# Editing a minibinder against bacterial ribosomal protein bS16

The target was bS16, a protein of the bacterial small ribosomal subunit.

Target sequence: MVRLRLRRMGAKKAPFFRVVAAEASSPRDGRFIEVLGHYNPTKDPQIIELKEDRIRYWLGVGAQPSDTVRSLFRQKGLLKQDQNEDAQPEDAESDAPSEE

Its site spanned strand residues including L6, R8, P15, F17 and Y39, loop residues including K13, R28, P41 and T42, and a helical stretch from D67 to Q75. The binder was an 83-residue minibinder facing this site with helices 2, 3 and 4.

Starting binder: QSLLDRAIRRFVRVAAELAKRIENGEEVDRFMEIISEEVRRFVREYGGSYPDEEDVEDFIILILLGDPEMAEELLRRIIERAR

Predicted structure:
Amino acid sequence: MVRLRLRRMGAKKAPFFRVVAAEASSPRDGRFIEVLGHYNPTKDPQIIELKEDRIRYWLGVGAQPSDTVRSLFRQKGLLKQDQNEDAQPEDAESDAPSEE
Amino acid sequence: QSLLDRAIRRFVRVAAELAKRIENGEEVDRFMEIISEEVRRFVREYGGSYPDEEDVEDFIILILLGDPEMAEELLRRIIERAR
């Protein structure tokens, strides 16, 4: 199962996060499949850059975004308020209606 | 439960107010360090054990993103896991 999550990068004084697709079994600091964007909280306004086509691909094959990644996607308009989306084709409507 | 929910809301509100004072740069790193310690203390006090560091980081990220409602929901789950 593939998850979309943030991975911390950068030096101690310069926190920086990448959005990655990774296997659910992988440690958070382990291997990942693909970089989908980044989040830099050290700027004002914060920098959020997302590879929309790649994100749509992974969501379309059932990858599950973490809470932080869902919040990022909402801020960039990649998710509607989750009213119309179904994150998985399975019966498990995981994390309630807010998943998409 | 209602006392815990009230404590969570206050904790998140204070963290969010502190985040609004961040201008740029090293203040973000200092904020993350301070809030990490505060989250660890809060979770230990209400849950009884230390939280996973990934959860602490996720909480802080939600605060920085300006999503306090999801931060409250996450903190509640973290505390439940610590019990």

All structures and binding effects here are model predictions, not experimental findings. Each candidate was made from, and compared with, the best design so far, called the incumbent. Edits always refer to the binder.

## Candidate 1: V28T and D67L

With V28T and D67L, the binder was expected to bind far less tightly, and the starting design was kept. V28, in helix 2, had rested against target P41 and T42, while the binder's loop residue D67 had hydrogen-bonded to target S71 and paired with R74. Threonine added polarity to a nonpolar contact and leucine removed a charge, but no reliable bound arrangement emerged to show which mattered.

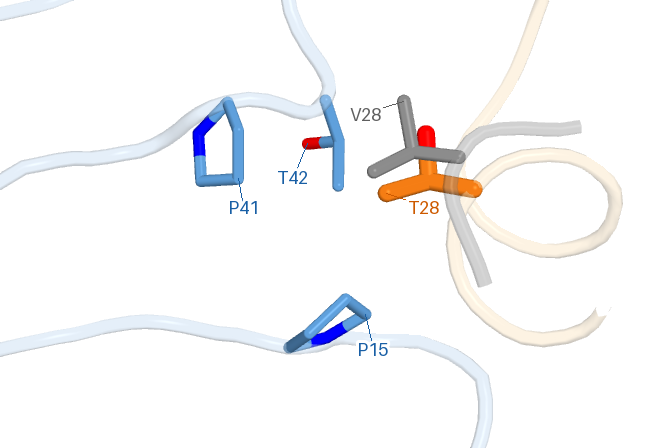
V28T near target P15, P41 and T42, with the old side chain gray, the new one orange and target residues blue. Only one of the repeated predictions is pictured each time, with dashes for its possible hydrogen bonds; the text goes by what most predictions agree on, which may be fewer bonds.

## Candidate 2: E26D and D58T

Following E26D and D58T, the complex showed impaired predicted binding, and both were discarded. Position 26 in helix 2 made no lasting contact either way. In helix 3, T58 met target T68 as aspartate had, but binder E57 lost its packing against target R8 and F17. Removing an acid near this basic surface may have contributed.

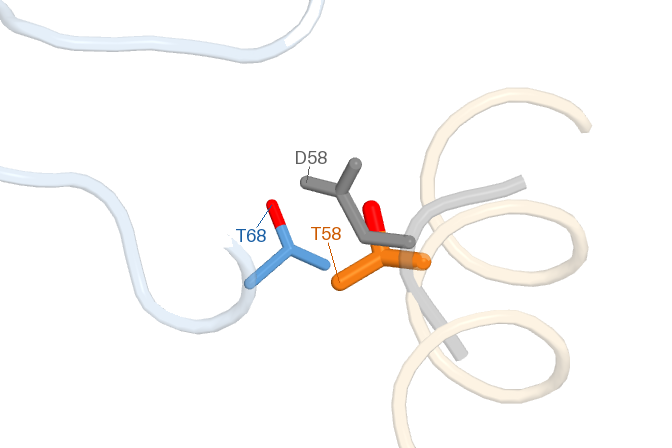
D58T beside target T68.

## Candidate 3: N24W and E54Q

Given N24W and E54Q, the binder was predicted to bind about as well, so the incumbent stood. Loop residue N24 had grazed target T42, whereas tryptophan lay against D44. In helix 3, Q54 retained glutamate's packing on target R28. The added aromatic contact brought no evident net benefit.

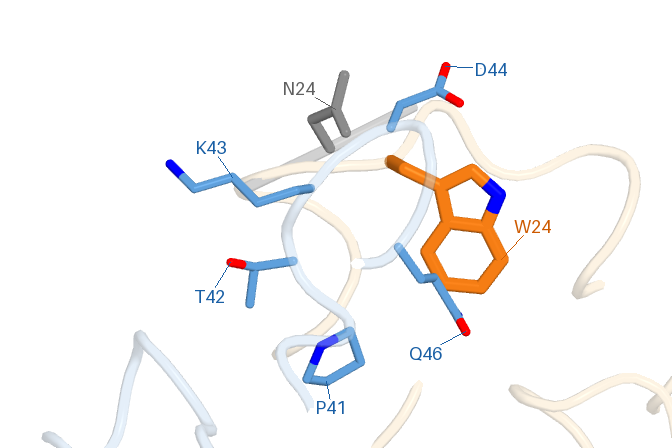
N24W near target T42, K43 and D44.

## Candidate 4: L65M and M70R

With L65M and M70R, the binder was expected to bind less tightly, and neither was kept. In helix 3, M65 preserved leucine's packing on target Y39 and L72 but traded that on Q75 for T68. Binder M70, in helix 4, had touched target D67. Its replacement met target S71 and lay near target R70 and R74, suggesting repulsion among positive charges.

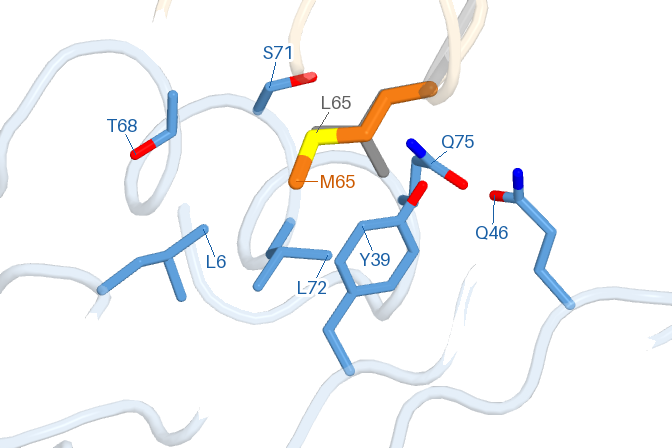
L65M among target Y39, T68, L72 and Q75.

## Candidate 5: E57Q and I61V

Following E57Q and I61V, predicted binding was essentially unchanged, and the incumbent remained. Both sat in helix 3. Q57 still lay against target R8 and F17 but gave up the salt bridge to R8. V61 kept isoleucine's contacts with target L6, F17 and T68 and added Y39. Either both edits were tolerated or their effects offset.

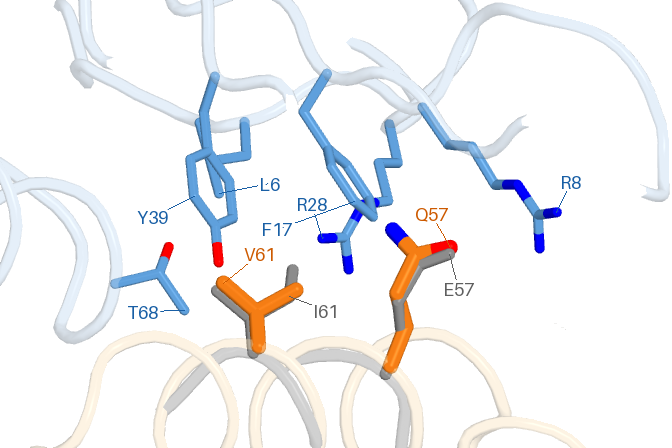
I61V and E57Q with target L6, R8, F17, Y39 and T68.

## Candidate 6: L65I and L74H

Given L65I and L74H, the binder was predicted to bind better, and it became the incumbent. I65 packed against target T68 and S71 as well as Y39 and L72, and the binder backbone at 64 and 65 gained hydrogen bonds to Y39. In helix 4, H74 hydrogen-bonded to target D67, which leucine had only brushed. A snugger branched side chain, the new polar partner, or both could have outweighed the loss of binder G25's backbone bond to target T42.

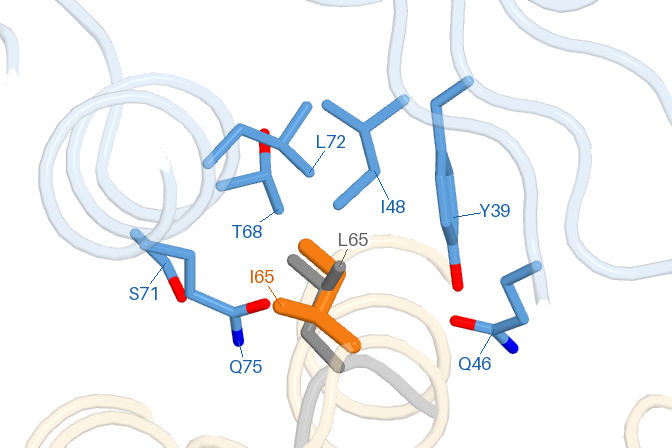
L65I among target Y39, T68, S71, L72 and Q75.

## Candidate 7: E23R and D29S

With E23R and D29S, the binder was expected to bind more tightly, and both were carried forward. Loop position 23 went from no stable contact to skimming target T42 and D44. In helix 2, S29 kept aspartate's packing on target K13 and added a hydrogen bond to the K12 backbone. Its small hydroxyl side chain plausibly suited this loop, although neither edit was tested alone.

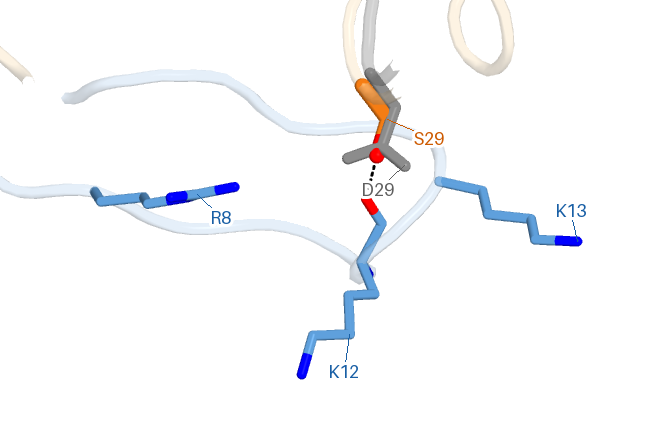
D29S near target R8, K12 and K13.

## Candidate 8: N24K and I65N

Following N24K and I65N, the complex showed greatly impaired predicted binding, and the pair was dropped. K24, like asparagine, scarcely reached target T42. N65 hydrogen-bonded to target Y39 and S71 but lost all of isoleucine's packing, and helix 2 lost contacts too. Polar bonds apparently could not replace nonpolar bulk here.

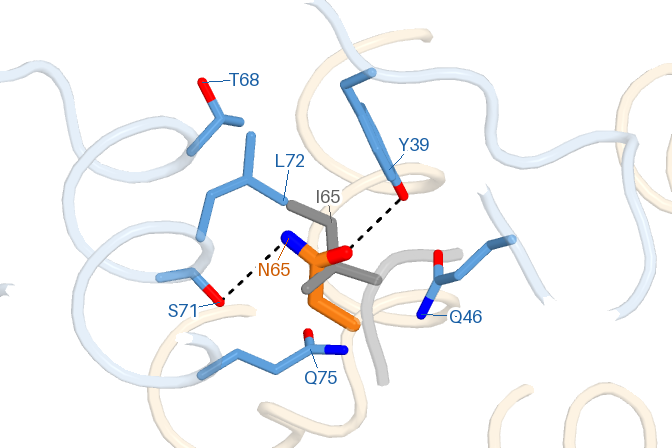
I65N among target Y39, T68, S71 and L72.

## Candidate 9: G25W and D58Q

Given G25W and D58Q, the binder was predicted to bind far worse, leaving the incumbent in place. In helix 2, W25 pressed on target K13 and A14 where glycine had made only glancing contacts, and binder E26 lost its backbone bond to K13. Q58 still met target T68 but lacked the salt bridge to R28 that D58 made in this incumbent. Either change could have been costly.

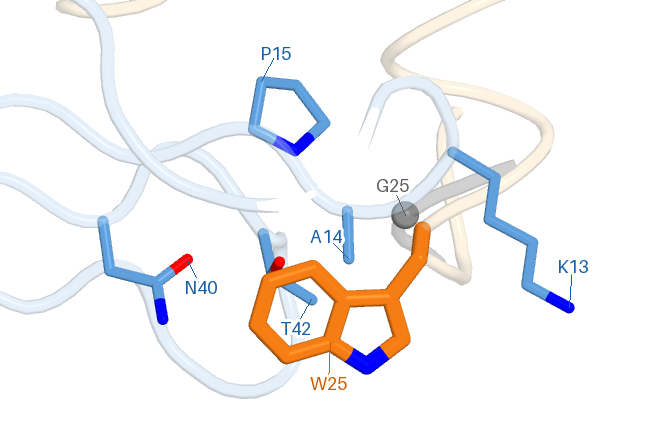
G25W near target K13, A14, P15 and T42.

## Candidate 10: I65S and R77D

With I65S and R77D, the binder was expected to bind less tightly, and both were rejected. S65 retained backbone bonds to target Y39 and Q75 but packed only against Y39, probably being too small to fill the space. In helix 4, R77 had formed a salt bridge with target D67, whereas aspartate found no partner. Binder D58 also lost its pairing with target R28.

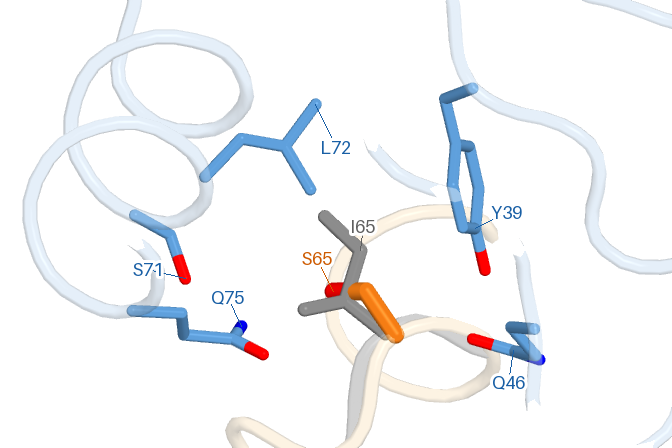
I65S near target Y39, S71, L72 and Q75, with the old binder superimposed on the new pose.

## Candidate 11: G25Y and L64M

Following G25Y and L64M, predicted binding was about the same, and the incumbent was retained. Y25 spread over target A14, P15, F16 and T42. In helix 3, M64 kept the backbone bond to target Y39, added one to Q46 and touched P41. Lost hydrogen bonds to target K12, K13 and R28 may have cancelled these gains. Position 25 could evidently accommodate an aromatic ring.

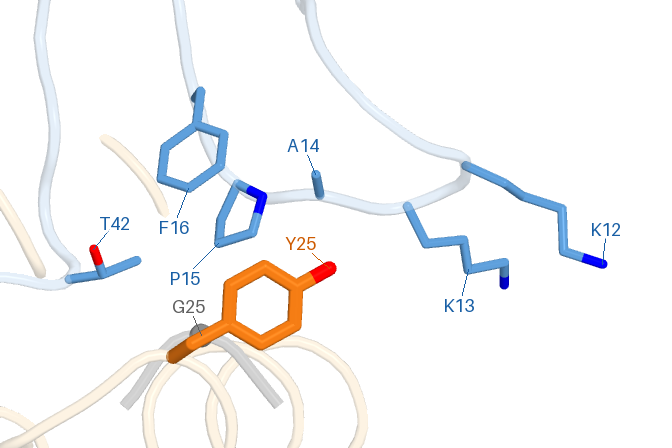
G25Y near target A14, P15, F16 and T42.

## Candidate 12: V28N and M32D

Given V28N and M32D, the binder was predicted to bind far worse, and neither was adopted. N28 lost valine's close fit against target P15, P41 and T42. Further along helix 2, D32 lost methionine's light contact with target R8, P15 and F17. The hydrogen bonds lost elsewhere matched those in candidate 11, pointing to polar groups facing proline and phenylalanine rings as the likelier problem.

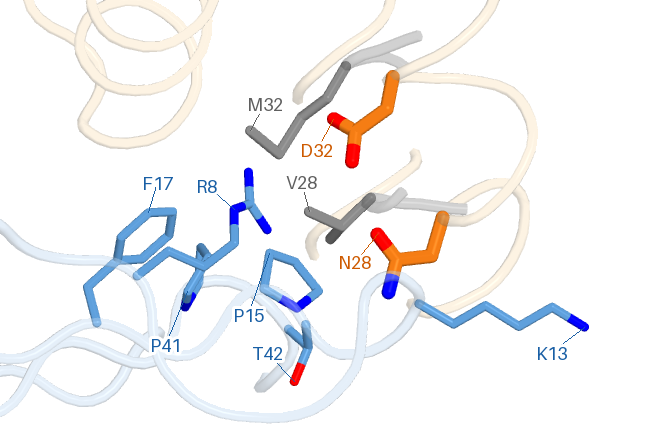
V28N and M32D with target P15, F17, P41 and T42.

## Candidate 13: I65L and D67A

With I65L and D67A, the binder was expected to bind less tightly, so the incumbent stayed. Restoring leucine narrowed packing to target Y39 and L72 and removed the backbone bonds to Y39. Binder A67 could neither hydrogen-bond to target S71 nor pair with R74. Both losses were plausible causes.

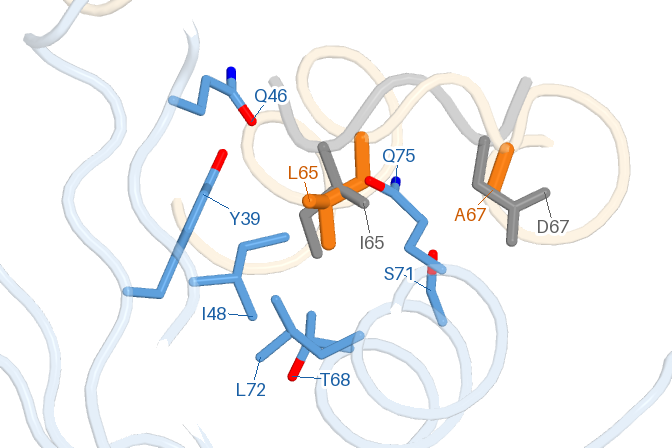
I65L and D67A with target Y39, S71, L72 and Q75.

## Candidate 14: E54Q and D58Y

Following E54Q and D58Y, the complex showed impaired predicted binding, and both were set aside. Q54 still touched target R28 but lost its backbone hydrogen bond to it. Y58 lay against target R28 and T68 without aspartate's salt bridge. Since E54Q had been tolerated in candidate 3, albeit in an earlier design, position 58 was the stronger suspect.

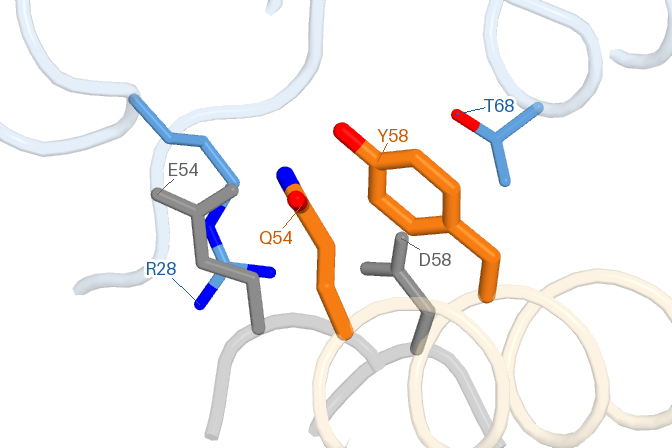
D58Y and E54Q with target R28 and T68.

## Candidate 15: I60A and E80L

Given I60A and E80L, the binder was predicted to bind better, and it replaced the incumbent. Neither position 60 in helix 3 nor position 80 in helix 4 held a target contact before or after. Binder M32 settled against target F17, while E54 lost its backbone bond to target R28. The contacts did not clearly explain the gain, which may have arisen within the binder's fold.

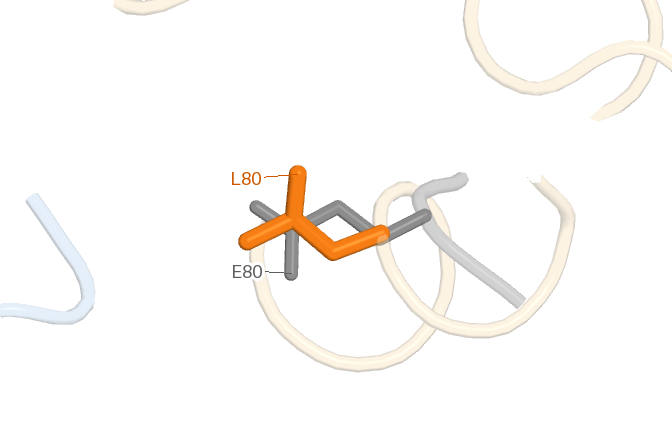
E80L, with no target residue close enough to draw.

## Candidate 16: Y50E and E53P

With Y50E and E53P, the binder was expected to bind about as tightly, and the incumbent was kept. Position 50, in a loop, and position 53, early in helix 3, stayed clear of the target. Proline is often tolerated near the start of a helix, which may explain its apparent harmlessness.

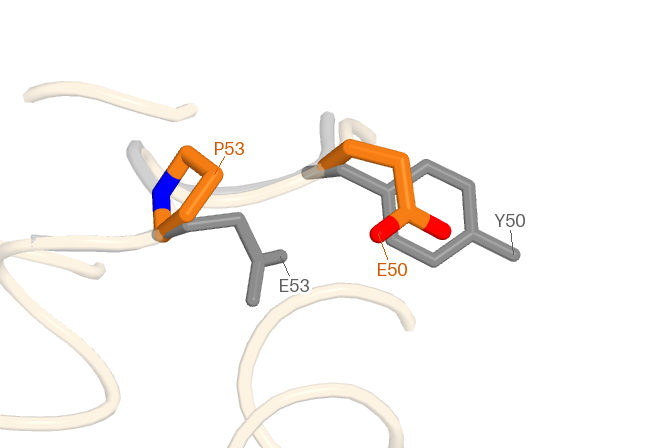
E53P and Y50E, with no target residue close enough to draw.

## Final design

The best design was candidate 15, carrying E23R, D29S, I60A, L65I, L74H and E80L. It was predicted to bind far better than the starting design, with a confidently modelled interface.

Final binder: QSLLDRAIRRFVRVAAELAKRIRNGEEVSRFMEIISEEVRRFVREYGGSYPDEEDVEDFAILILIGDPEMAEEHLRRIILRAR

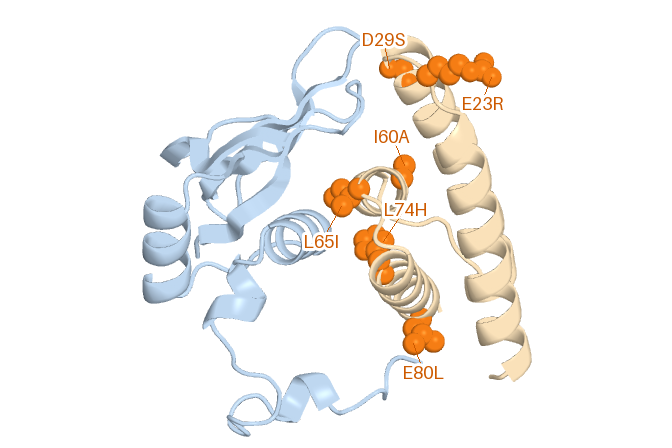
The final complex, with the target pale blue, the binder pale orange and side chains that differ from the start as orange spheres.

## What the target wants from a binder

Because edits came in pairs, preferences at single positions remain inferences. The predictions favored a nonpolar center: binder I65 against target Y39, T68 and L72, isoleucine or valine at 61 against target L6 and F17, and V28 and M32 over target P15, P41 and F17.

Around it, they favored complementary polar groups. Binder D58 paired with target R28, binder D67 with target S71 and R74, and binder H74 and R77 with target D67, while S29 bonded to the target K12 backbone. The acids at binder positions 54 and 57 appeared more replaceable.

The predictions disfavored candidates with polar residues at 28, 32 or 65, without the aspartate at 58 or 67, with arginine at 70, or with an acid at 77. Added aromatic bulk at 24 or 25 brought no predicted gain.